# Tuning an antibody against a Malassezia protein

The target is a ribosomal protein/NADH dehydrogenase domain-containing protein from Malassezia.

Target sequence: MPPSRRAASLQSVIAALETGAGARKLPKAIASLQLRVPRKFENKRDWYVVSTYARSFLRQELPRLVYHNPDLQVNVEHPDNAPPSMIVHFTNMPERTIIFGDKSSADITRELLAMAQHT

Starting antibody Fv, numbered sequentially along each chain: VH: EVQLLESGGGLVQPGGSLRLSCAASGFMINLYYLSWVRQAPGKGLEWVSSILVLLDYPYYADSVKGRFTISRDNSKNTLYLQMNSLRAEDTAVYYCARSLLPIDDGHNPMDVWGQGTTVTVSS VL: QAVLTQPASLSASPGASASLTCTLRSGISVGSYTIYWYQQKPGSPPQYLLRYKSDSDKQQGSGVPSRFSGSKDASANAGILLISGLQSEDEADYYCMIALGDAYVFGGGTKLTVL

The two are predicted to dock like this:
Amino acid sequence: MPPSRRAASLQSVIAALETGAGARKLPKAIASLQLRVPRKFENKRDWYVVSTYARSFLRQELPRLVYHNPDLQVNVEHPDNAPPSMIVHFTNMPERTIIFGDKSSADITRELLAMAQHT
Amino acid sequence: EVQLLESGGGLVQPGGSLRLSCAASGFMINLYYLSWVRQAPGKGLEWVSSILVLLDYPYYADSVKGRFTISRDNSKNTLYLQMNSLRAEDTAVYYCARSLLPIDDGHNPMDVWGQGTTVTVSS
Amino acid sequence: QAVLTQPASLSASPGASASLTCTLRSGISVGSYTIYWYQQKPGSPPQYLLRYKSDSDKQQGSGVPSRFSGSKDASANAGILLISGLQSEDEADYYCMIALGDAYVFGGGTKLTVL
Repeated sequence: MPPSRRAASLQSVIAALETGAGARKLPKAIASLQLRVPRKFENKRDWYVVSTYARSFLRQELPRLVYHNPDLQVNVEHPDNAPPSMIVHFTNMPERTIIFGDKSSADITRELLAMAQHT
Repeated sequence: EVQLLESGGGLVQPGGSLRLSCAASGFMINLYYLSWVRQAPGKGLEWVSSILVLLDYPYYADSVKGRFTISRDNSKNTLYLQMNSLRAEDTAVYYCARSLLPIDDGHNPMDVWGQGTTVTVSS
Repeated sequence: QAVLTQPASLSASPGASASLTCTLRSGISVGSYTIYWYQQKPGSPPQYLLRYKSDSDKQQGSGVPSRFSGSKDASANAGILLISGLQSEDEADYYCMIALGDAYVFGGGTKLTVL
């Protein structure tokens, strides 16, 4: 995680986007990501229901991936009762799904990056 | 140059609808937290709604829940506010504002503001 | 009870200092929150001035003179914007703000008059 003392400045955000597990180009075979992020709208704070680790992926690694892959399409849906997950759409093979569960942010990122490597 | 430009304000009767737009240039909205903030004539600032653009996850002030809908179109780099069931108390200048995407919680000032668009709700 | 309370107006002489307060509602501790400050001149949108959580966690906005500074008064449960060496262009409305989760809450604003 970036240092809290500089986290909100523009320079700090850019530096955080340029380092980390998600700060890399994805293989061309990955066409889009479909996020399934459940919403529970009670106290303005529970806008998605995921583990602490999945939240770190969504708030930290996913922005890095988007920053380094400007043509990547990311679609989001908010199902009420589905497990939080990411569907990976490929240009040349059937889609695959990462169920977030209790996986760490690093494990989710590694799993995504590994999906295109077997091709 | 980083800019936000609001449009779509106007005069509308109570119960009517308007859709506001905020066109962003000089940056990609995907990596930001975008907000609508309004100011009634002679009054202070009131937060209306925000969206974490990347996750398409909106939040609303209690005063507008069920009547207003925030949304975005990433391909047009544009934020929207659909305002329905308008009331006289919704009369205000509506500002679009950008906050940095928080890397940790609670550290994201509204660092870029548009010039605002005026909504008048009057019969 | 409002979440953030600011006095409606404050007057001070050129060259003096003004201390603008932003008091948090009972049950919300000022120590837990970063206090953001904005300036608004007539006919213009607000402009970000600075934020203050602690002496080790603060930030001046781009181009904002060092005579603007933030602090807290824990006994009053308040954030403070100090403007020293007041100039006529400092005459403006000043708003405090906190981020409450993913939402923002503004104070009612203080009109600063420089006489």

Every structure and outcome here is a computer prediction, and none has been measured in a lab.

## Heavy-chain Gly56, Ile58 and Leu103

This variant puts glycine in place of Asp56, isoleucine in place of Pro58 and leucine in place of Ile103. In CDR-H2, the Asp56 backbone hydrogen-bonds to target Arg39 and His78, and Pro58 rests on Arg39. In CDR-H3, Ile103 touches target Ala16. Is affinity gained or lost?

Predicted affinity falls, and no reliable pose emerges. Glycine and the loss of proline may loosen the loop, though neither is tested alone. The starting design remains the parent.

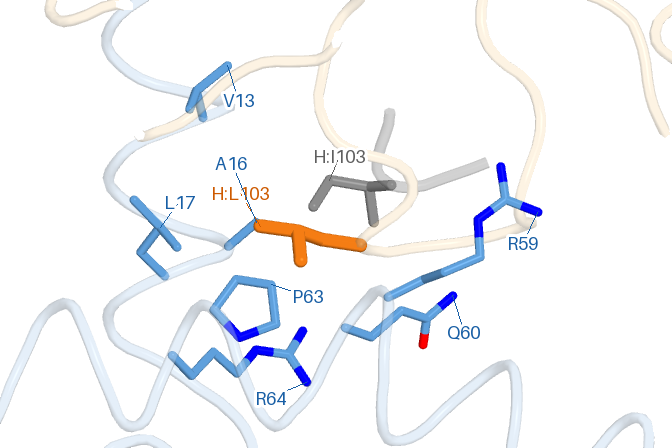
Leucine in place of heavy-chain Ile103 near target Ala16 and Pro63, with the old side chain gray, the new one orange and target residues blue. The close-ups each come from a single predicted structure, whose polar contacts are dashed; the description keeps to bonds found in a majority of the models.

## Heavy-chain Arg30

Asn30, in CDR-H1, only grazes target Val66. How does arginine in its place look for binding?

Promising: predicted binding improves. Arg30 lies against Val66 and hydrogen-bonds to the backbone of target Pro70 and Leu72, probably because its length lets it reach that loop's carbonyls. The pose shifts, bringing light-chain Asp57 against target Arg6. This variant becomes the parent.

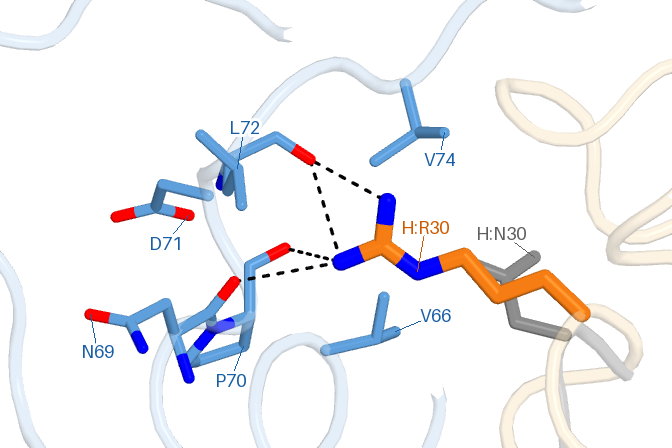
Arginine in place of heavy-chain Asn30, near target Val66, Pro70 and Leu72.

## Heavy-chain Phe57 and Lys58

Tyr57 touches target Val37, Arg39, Trp47 and His78 and hydrogen-bonds to the Pro38 backbone, while Pro58 now has no stable partner. Are phenylalanine in place of Tyr57 and lysine in place of Pro58 bad news?

No, predicted binding rises sharply, and both carry forward. In a shifted pose, Phe57 sits among target Val37, Tyr48 and His78, and the Lys58 backbone bonds to Tyr48. Heavy-chain Asp56, Tyr59 and Lys65 gain contacts, while others, including light-chain Asp57, lose some. Shedding the hydroxyl may let the ring settle better, though the substitutions arrive together.

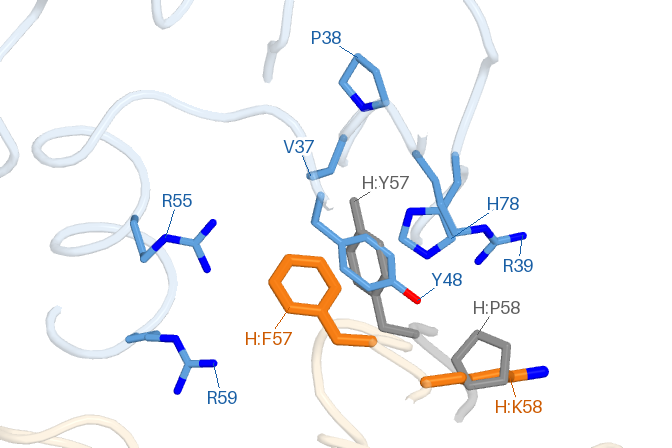
Phenylalanine and lysine in place of heavy-chain Tyr57 and Pro58, near target Val37, Tyr48 and His78.

## Heavy-chain Ile55 and Arg59

Leu55 leans on target Leu58, and Tyr59 on target Tyr48. Do isoleucine in place of Leu55 and arginine in place of Tyr59 improve the fit?

No, modelled binding is far worse, with no dependable pose. Isoleucine's branching near the backbone or the lost aromatic ring could be responsible.

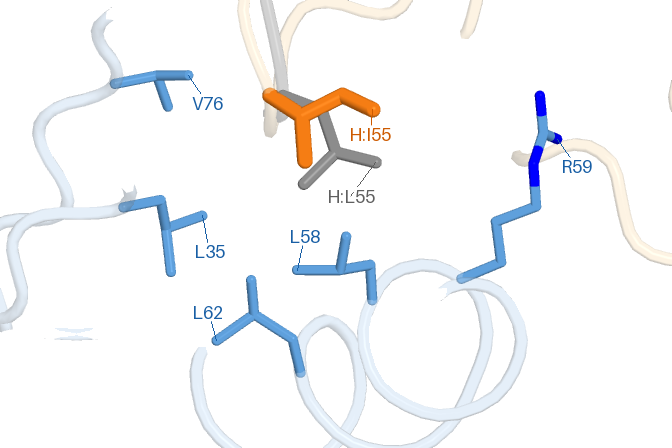
Isoleucine in place of heavy-chain Leu55, laid onto the parent's pose near target Leu58 and Leu62.

## Heavy-chain Trp30, Phe32 and Met52

Here tryptophan goes in place of Arg30, phenylalanine in place of Tyr32 and methionine in place of Leu52. Arg30 holds target Val66, Pro70 and Leu72, while Tyr32 and Leu52 brush target Leu10 and Arg59, respectively. Does affinity rise or fall?

Predicted affinity falls steeply. Trp30 touches target Val66 and Tyr67, Phe32 meets Leu10, and Met52 makes only glancing contact. The pose moves, Arg30's hydrogen bonds vanish and heavy-chain Leu31 loses its packing, plausibly crowded out by tryptophan.

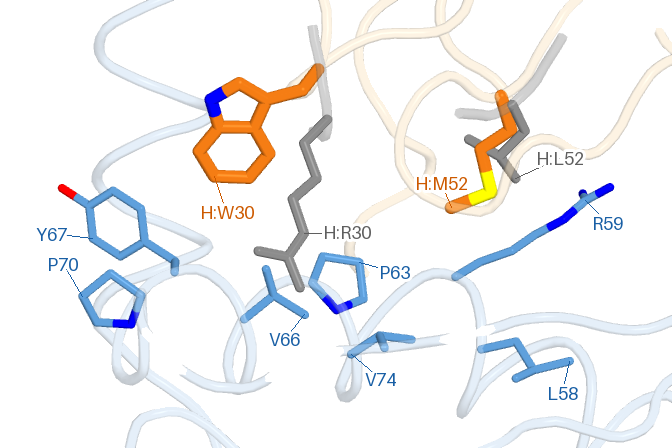
Tryptophan and methionine in place of heavy-chain Arg30 and Leu52, near target Arg59, Val66 and Tyr67.

## Heavy-chain Leu103

Ile103 touches target Ala16 and Gln60, with a backbone hydrogen bond to the latter. How does leucine in its place look?

Unremarkable: computed binding is about the same. Leu103 keeps the bond and nestles against target Ala16, Leu17 and Pro63, so this greasy patch seems to accept either isomer. The parent keeps isoleucine.

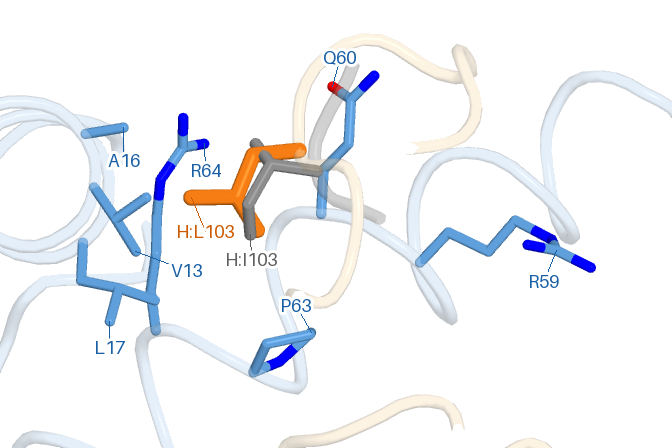
Leucine in place of heavy-chain Ile103, near target Ala16, Leu17 and Gln60.

## Heavy-chain Asn52 and Leu103, light-chain Tyr53

Leucine in place of heavy-chain Ile103 now comes with asparagine in place of heavy-chain Leu52, which skims target Arg59, and tyrosine in place of light-chain Lys53, a CDR-L2 residue without lasting contacts. Is that bad news?

No, the prediction is neutral, and the parent stays. The pose shifts, and Tyr53 reaches target Arg6. That gain may be offset as Leu103 lacks the bond to target Gln60 and heavy-chain Tyr59 leaves target Tyr48.

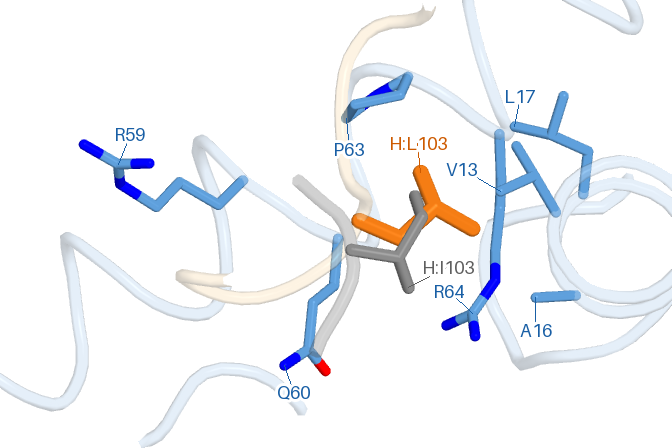
Leucine in place of heavy-chain Ile103, near target Ala16, Leu17 and Pro63.

## Heavy-chain Arg32, Ile100 and Met101

Tyr32 grazes target Leu10. In CDR-H3, Leu100 covers target Ser9 and Val13, and Leu101 meets target Pro63. Do arginine, isoleucine and methionine in their respective places improve complementarity?

No, predicted binding hardly changes, and none is kept. Ile100 just reaches Val13, and the other two hold no firm contact, suggesting that the original packing contributes little.

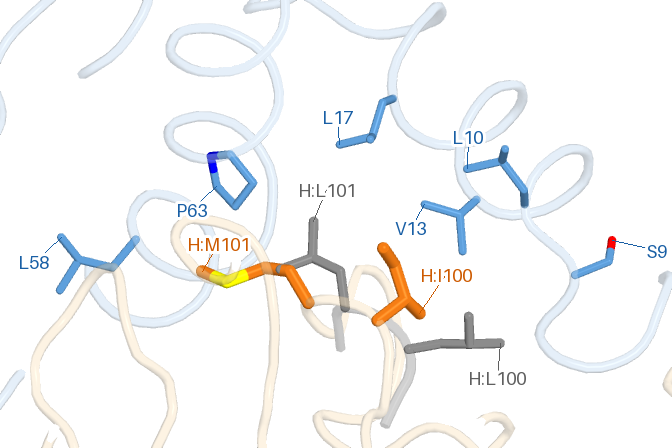
Isoleucine and methionine in place of heavy-chain Leu100 and Leu101, near target Val13 and Pro63.

## Heavy-chain Thr57

Phe57 sits against target Val37, Tyr48 and His78. Does threonine in its place gain or lose affinity?

It loses a great deal of predicted affinity, and the pose becomes uncertain. Small, polar threonine probably cannot fill the space the ring occupies.

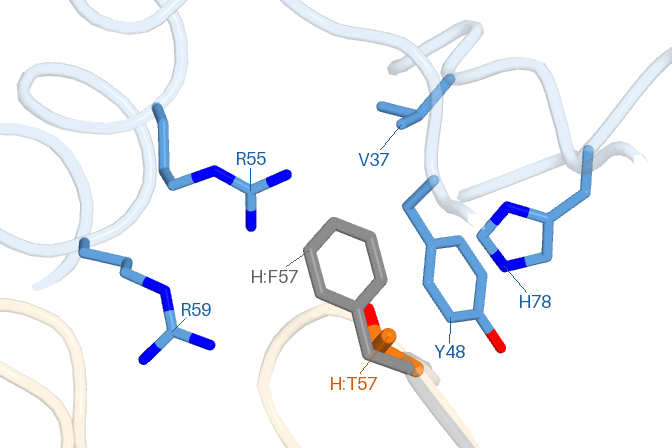
Threonine in place of heavy-chain Phe57, laid onto the parent's pose near target Val37, Tyr48 and His78.

## Heavy-chain Asp30 and Gln52

Arg30 bonds to the target backbone at Pro70 and Leu72, while Leu52 brushes target Arg59. How do aspartate in place of Arg30 and glutamine in place of Leu52 look?

Poor: modelled binding deteriorates badly, leaving no convincing pose. Aspartate is the likelier cause, being short and unable to donate hydrogen bonds to carbonyls, but its effect is not isolated.

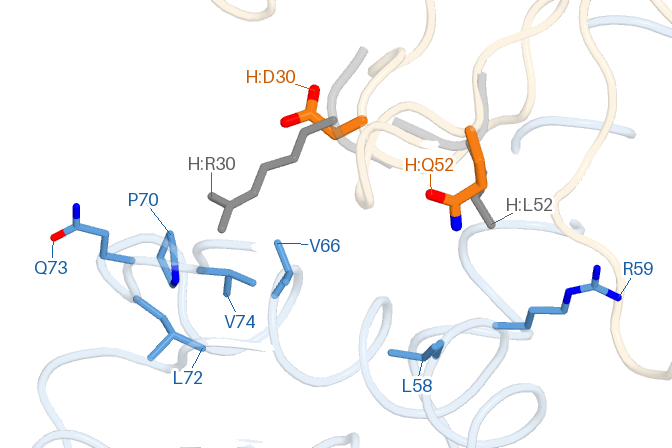
Aspartate and glutamine in place of heavy-chain Arg30 and Leu52, near target Arg59, Pro70 and Leu72.

## Heavy-chain Phe55, Asp100 and Tyr101

Leu55 contacts target Leu58, Leu100 target Ser9 and Val13, and Leu101 target Pro63. Is it bad news to put phenylalanine, aspartate and tyrosine in their respective places?

Yes, predicted binding suffers greatly, and the antibody cannot be placed reliably. The rings may be too bulky, or a charge beside Val13 too costly to bury.

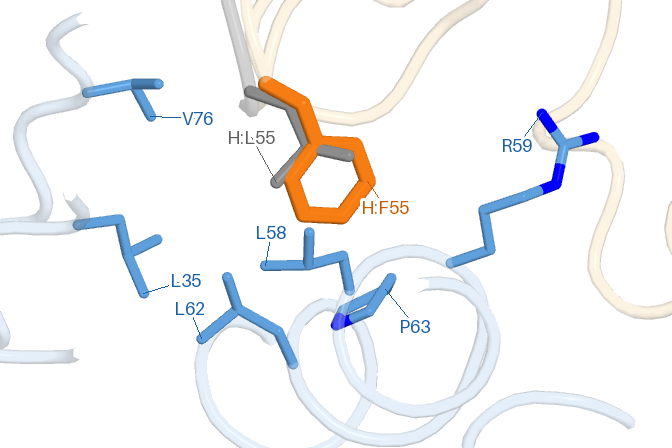
Phenylalanine in place of heavy-chain Leu55, near target Leu35, Leu58 and Leu62.

## Heavy-chain Phe32

Tyr32 makes only faint contact with target Leu10. Does phenylalanine in its place improve the fit?

No, computed binding stays level, and the parent keeps tyrosine. Phe32 rests on target Val13, but neither this contact nor the hydroxyl seems to matter much.

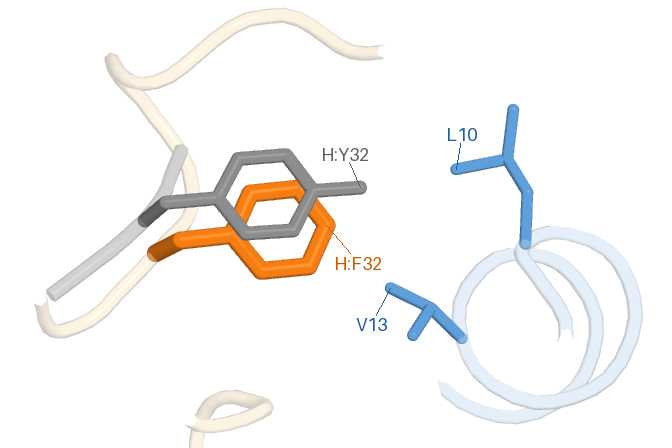
Phenylalanine in place of heavy-chain Tyr32, near target Leu10 and Val13.

## Heavy-chain Gly59

Tyr59 lies against target Tyr48. Does affinity go up or down with glycine in its place?

Predicted affinity goes far down. Gly59 holds no contact, and heavy-chain Leu31 loses target Pro63 and Tyr67. That distant effect hints that tyrosine helps position the binding loops.

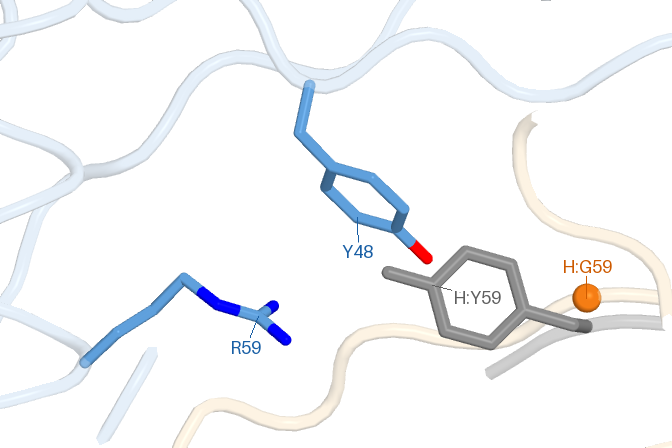
Glycine in place of heavy-chain Tyr59, near target Tyr48 and Arg59.

## Heavy-chain Asn52

Leu52 just reaches target Arg59. How does asparagine in its place look on its own?

Predicted binding is essentially unchanged, and the parent stays. Asn52 finds no steady partner, and heavy-chain Tyr59 parts from target Tyr48, so that particular contact appears dispensable.

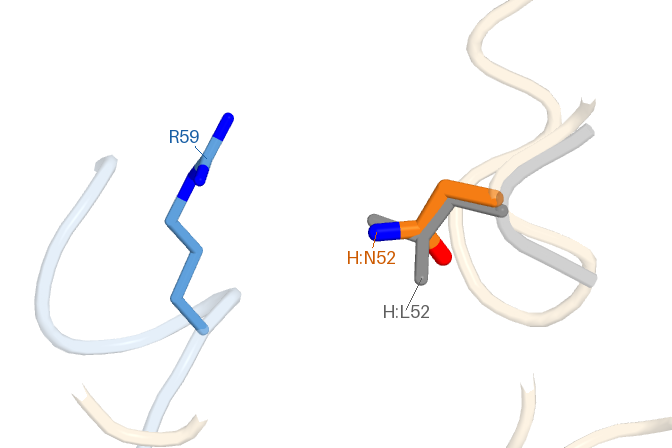
Asparagine in place of heavy-chain Leu52, near target Arg59.

## Heavy-chain Val59

Is valine in place of Tyr59, the ring resting on target Tyr48, bad news?

Yes, modelled binding suffers heavily. Val59 makes no lasting contact and the pose shifts, costing heavy-chain Asp56 its packing on target Val76, and heavy-chain Lys58 and Ile103 their backbone hydrogen bonds. As with glycine, the damage suggests a structural role for tyrosine.

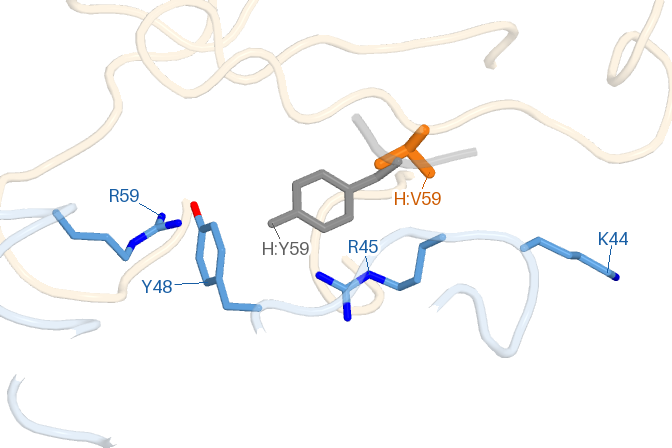
Valine in place of heavy-chain Tyr59, near target Arg45 and Tyr48.

## Heavy-chain Gly28 and Leu103, light-chain Ser102

This variant has glycine in place of heavy-chain Met28, leucine in place of heavy-chain Ile103 and serine in place of light-chain Asp102. Met28, in CDR-H1, has no stable contact, Ile103 touches target Ala16 and Gln60, and Asp102, in CDR-L3, forms a salt bridge with target Arg45. Does complementarity improve?

Yes, predicted binding improves, and this becomes the parent. The pose shifts, and Leu103 meets target Ala16, Leu17 and Pro63 while keeping the Gln60 bond. The contacts do not explain the gain: leucine alone is neutral, and neither Gly28 nor Ser102 steadily engages the target.

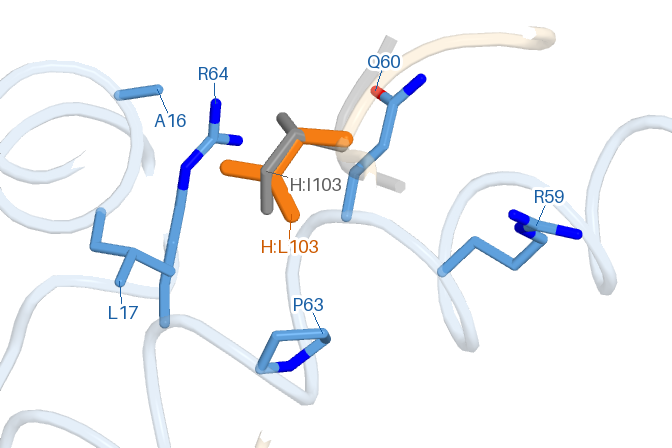
Leucine in place of heavy-chain Ile103, near target Leu17, Gln60 and Pro63.

## Heavy-chain Tyr57

Phe57 still touches target Val37, Tyr48 and His78. Does tyrosine in its place gain or lose affinity?

Predicted affinity drops sharply. Tyr57 hydrogen-bonds to the target Pro38 backbone and trades Val37 and Tyr48 for Arg39, while heavy-chain Lys58 loses its bond to Tyr48. The hydroxyl apparently draws the ring out of its preferred seat.

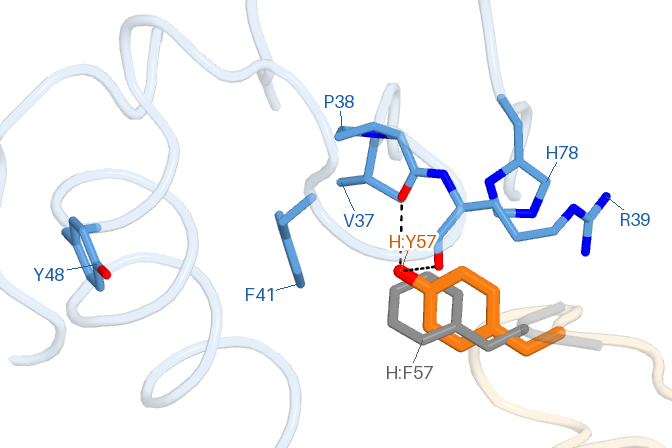
Tyrosine in place of heavy-chain Phe57, near target Pro38, Arg39 and Tyr48.

## What the target wants

The best design carries heavy-chain Gly28, Arg30, Phe57, Lys58 and Leu103, plus light-chain Ser102. It is predicted to bind far better than the start, with moderate confidence in the interface.

Final sequence: VH: EVQLLESGGGLVQPGGSLRLSCAASGFGIRLYYLSWVRQAPGKGLEWVSSILVLLDFKYYADSVKGRFTISRDNSKNTLYLQMNSLRAEDTAVYYCARSLLPLDDGHNPMDVWGQGTTVTVSS VL: QAVLTQPASLSASPGASASLTCTLRSGISVGSYTIYWYQQKPGSPPQYLLRYKSDSDKQQGSGVPSRFSGSKDASANAGILLISGLQSEDEADYYCMIALGSAYVFGGGTKLTVL

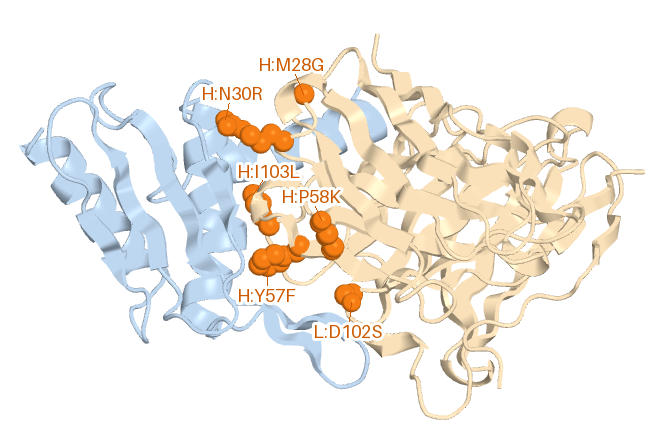
The final complex, with the target pale blue, the antibody pale orange and side chains that differ from the start as orange spheres.

The predictions favor an interface carried by the heavy chain. They prefer phenylalanine at position 57, against target Val37, Tyr48 and His78, and arginine at 30, a long hydrogen-bond donor reaching the target backbone at Pro70 and Leu72. They also favor keeping Tyr59, perhaps as structural support.

Heavy-chain Leu31, Leu54 and Leu55 cover the target's helical surface from Leu58 to Tyr67, though none is tested alone. Heavy-chain position 103 takes leucine or isoleucine, while 32, 52, 100 and 101 tolerate some change.

The computed results argue against tyrosine or threonine at heavy-chain position 57 and small residues at 59. Less directly, since other substitutions come along, they discourage replacing heavy-chain Arg30 or Leu55.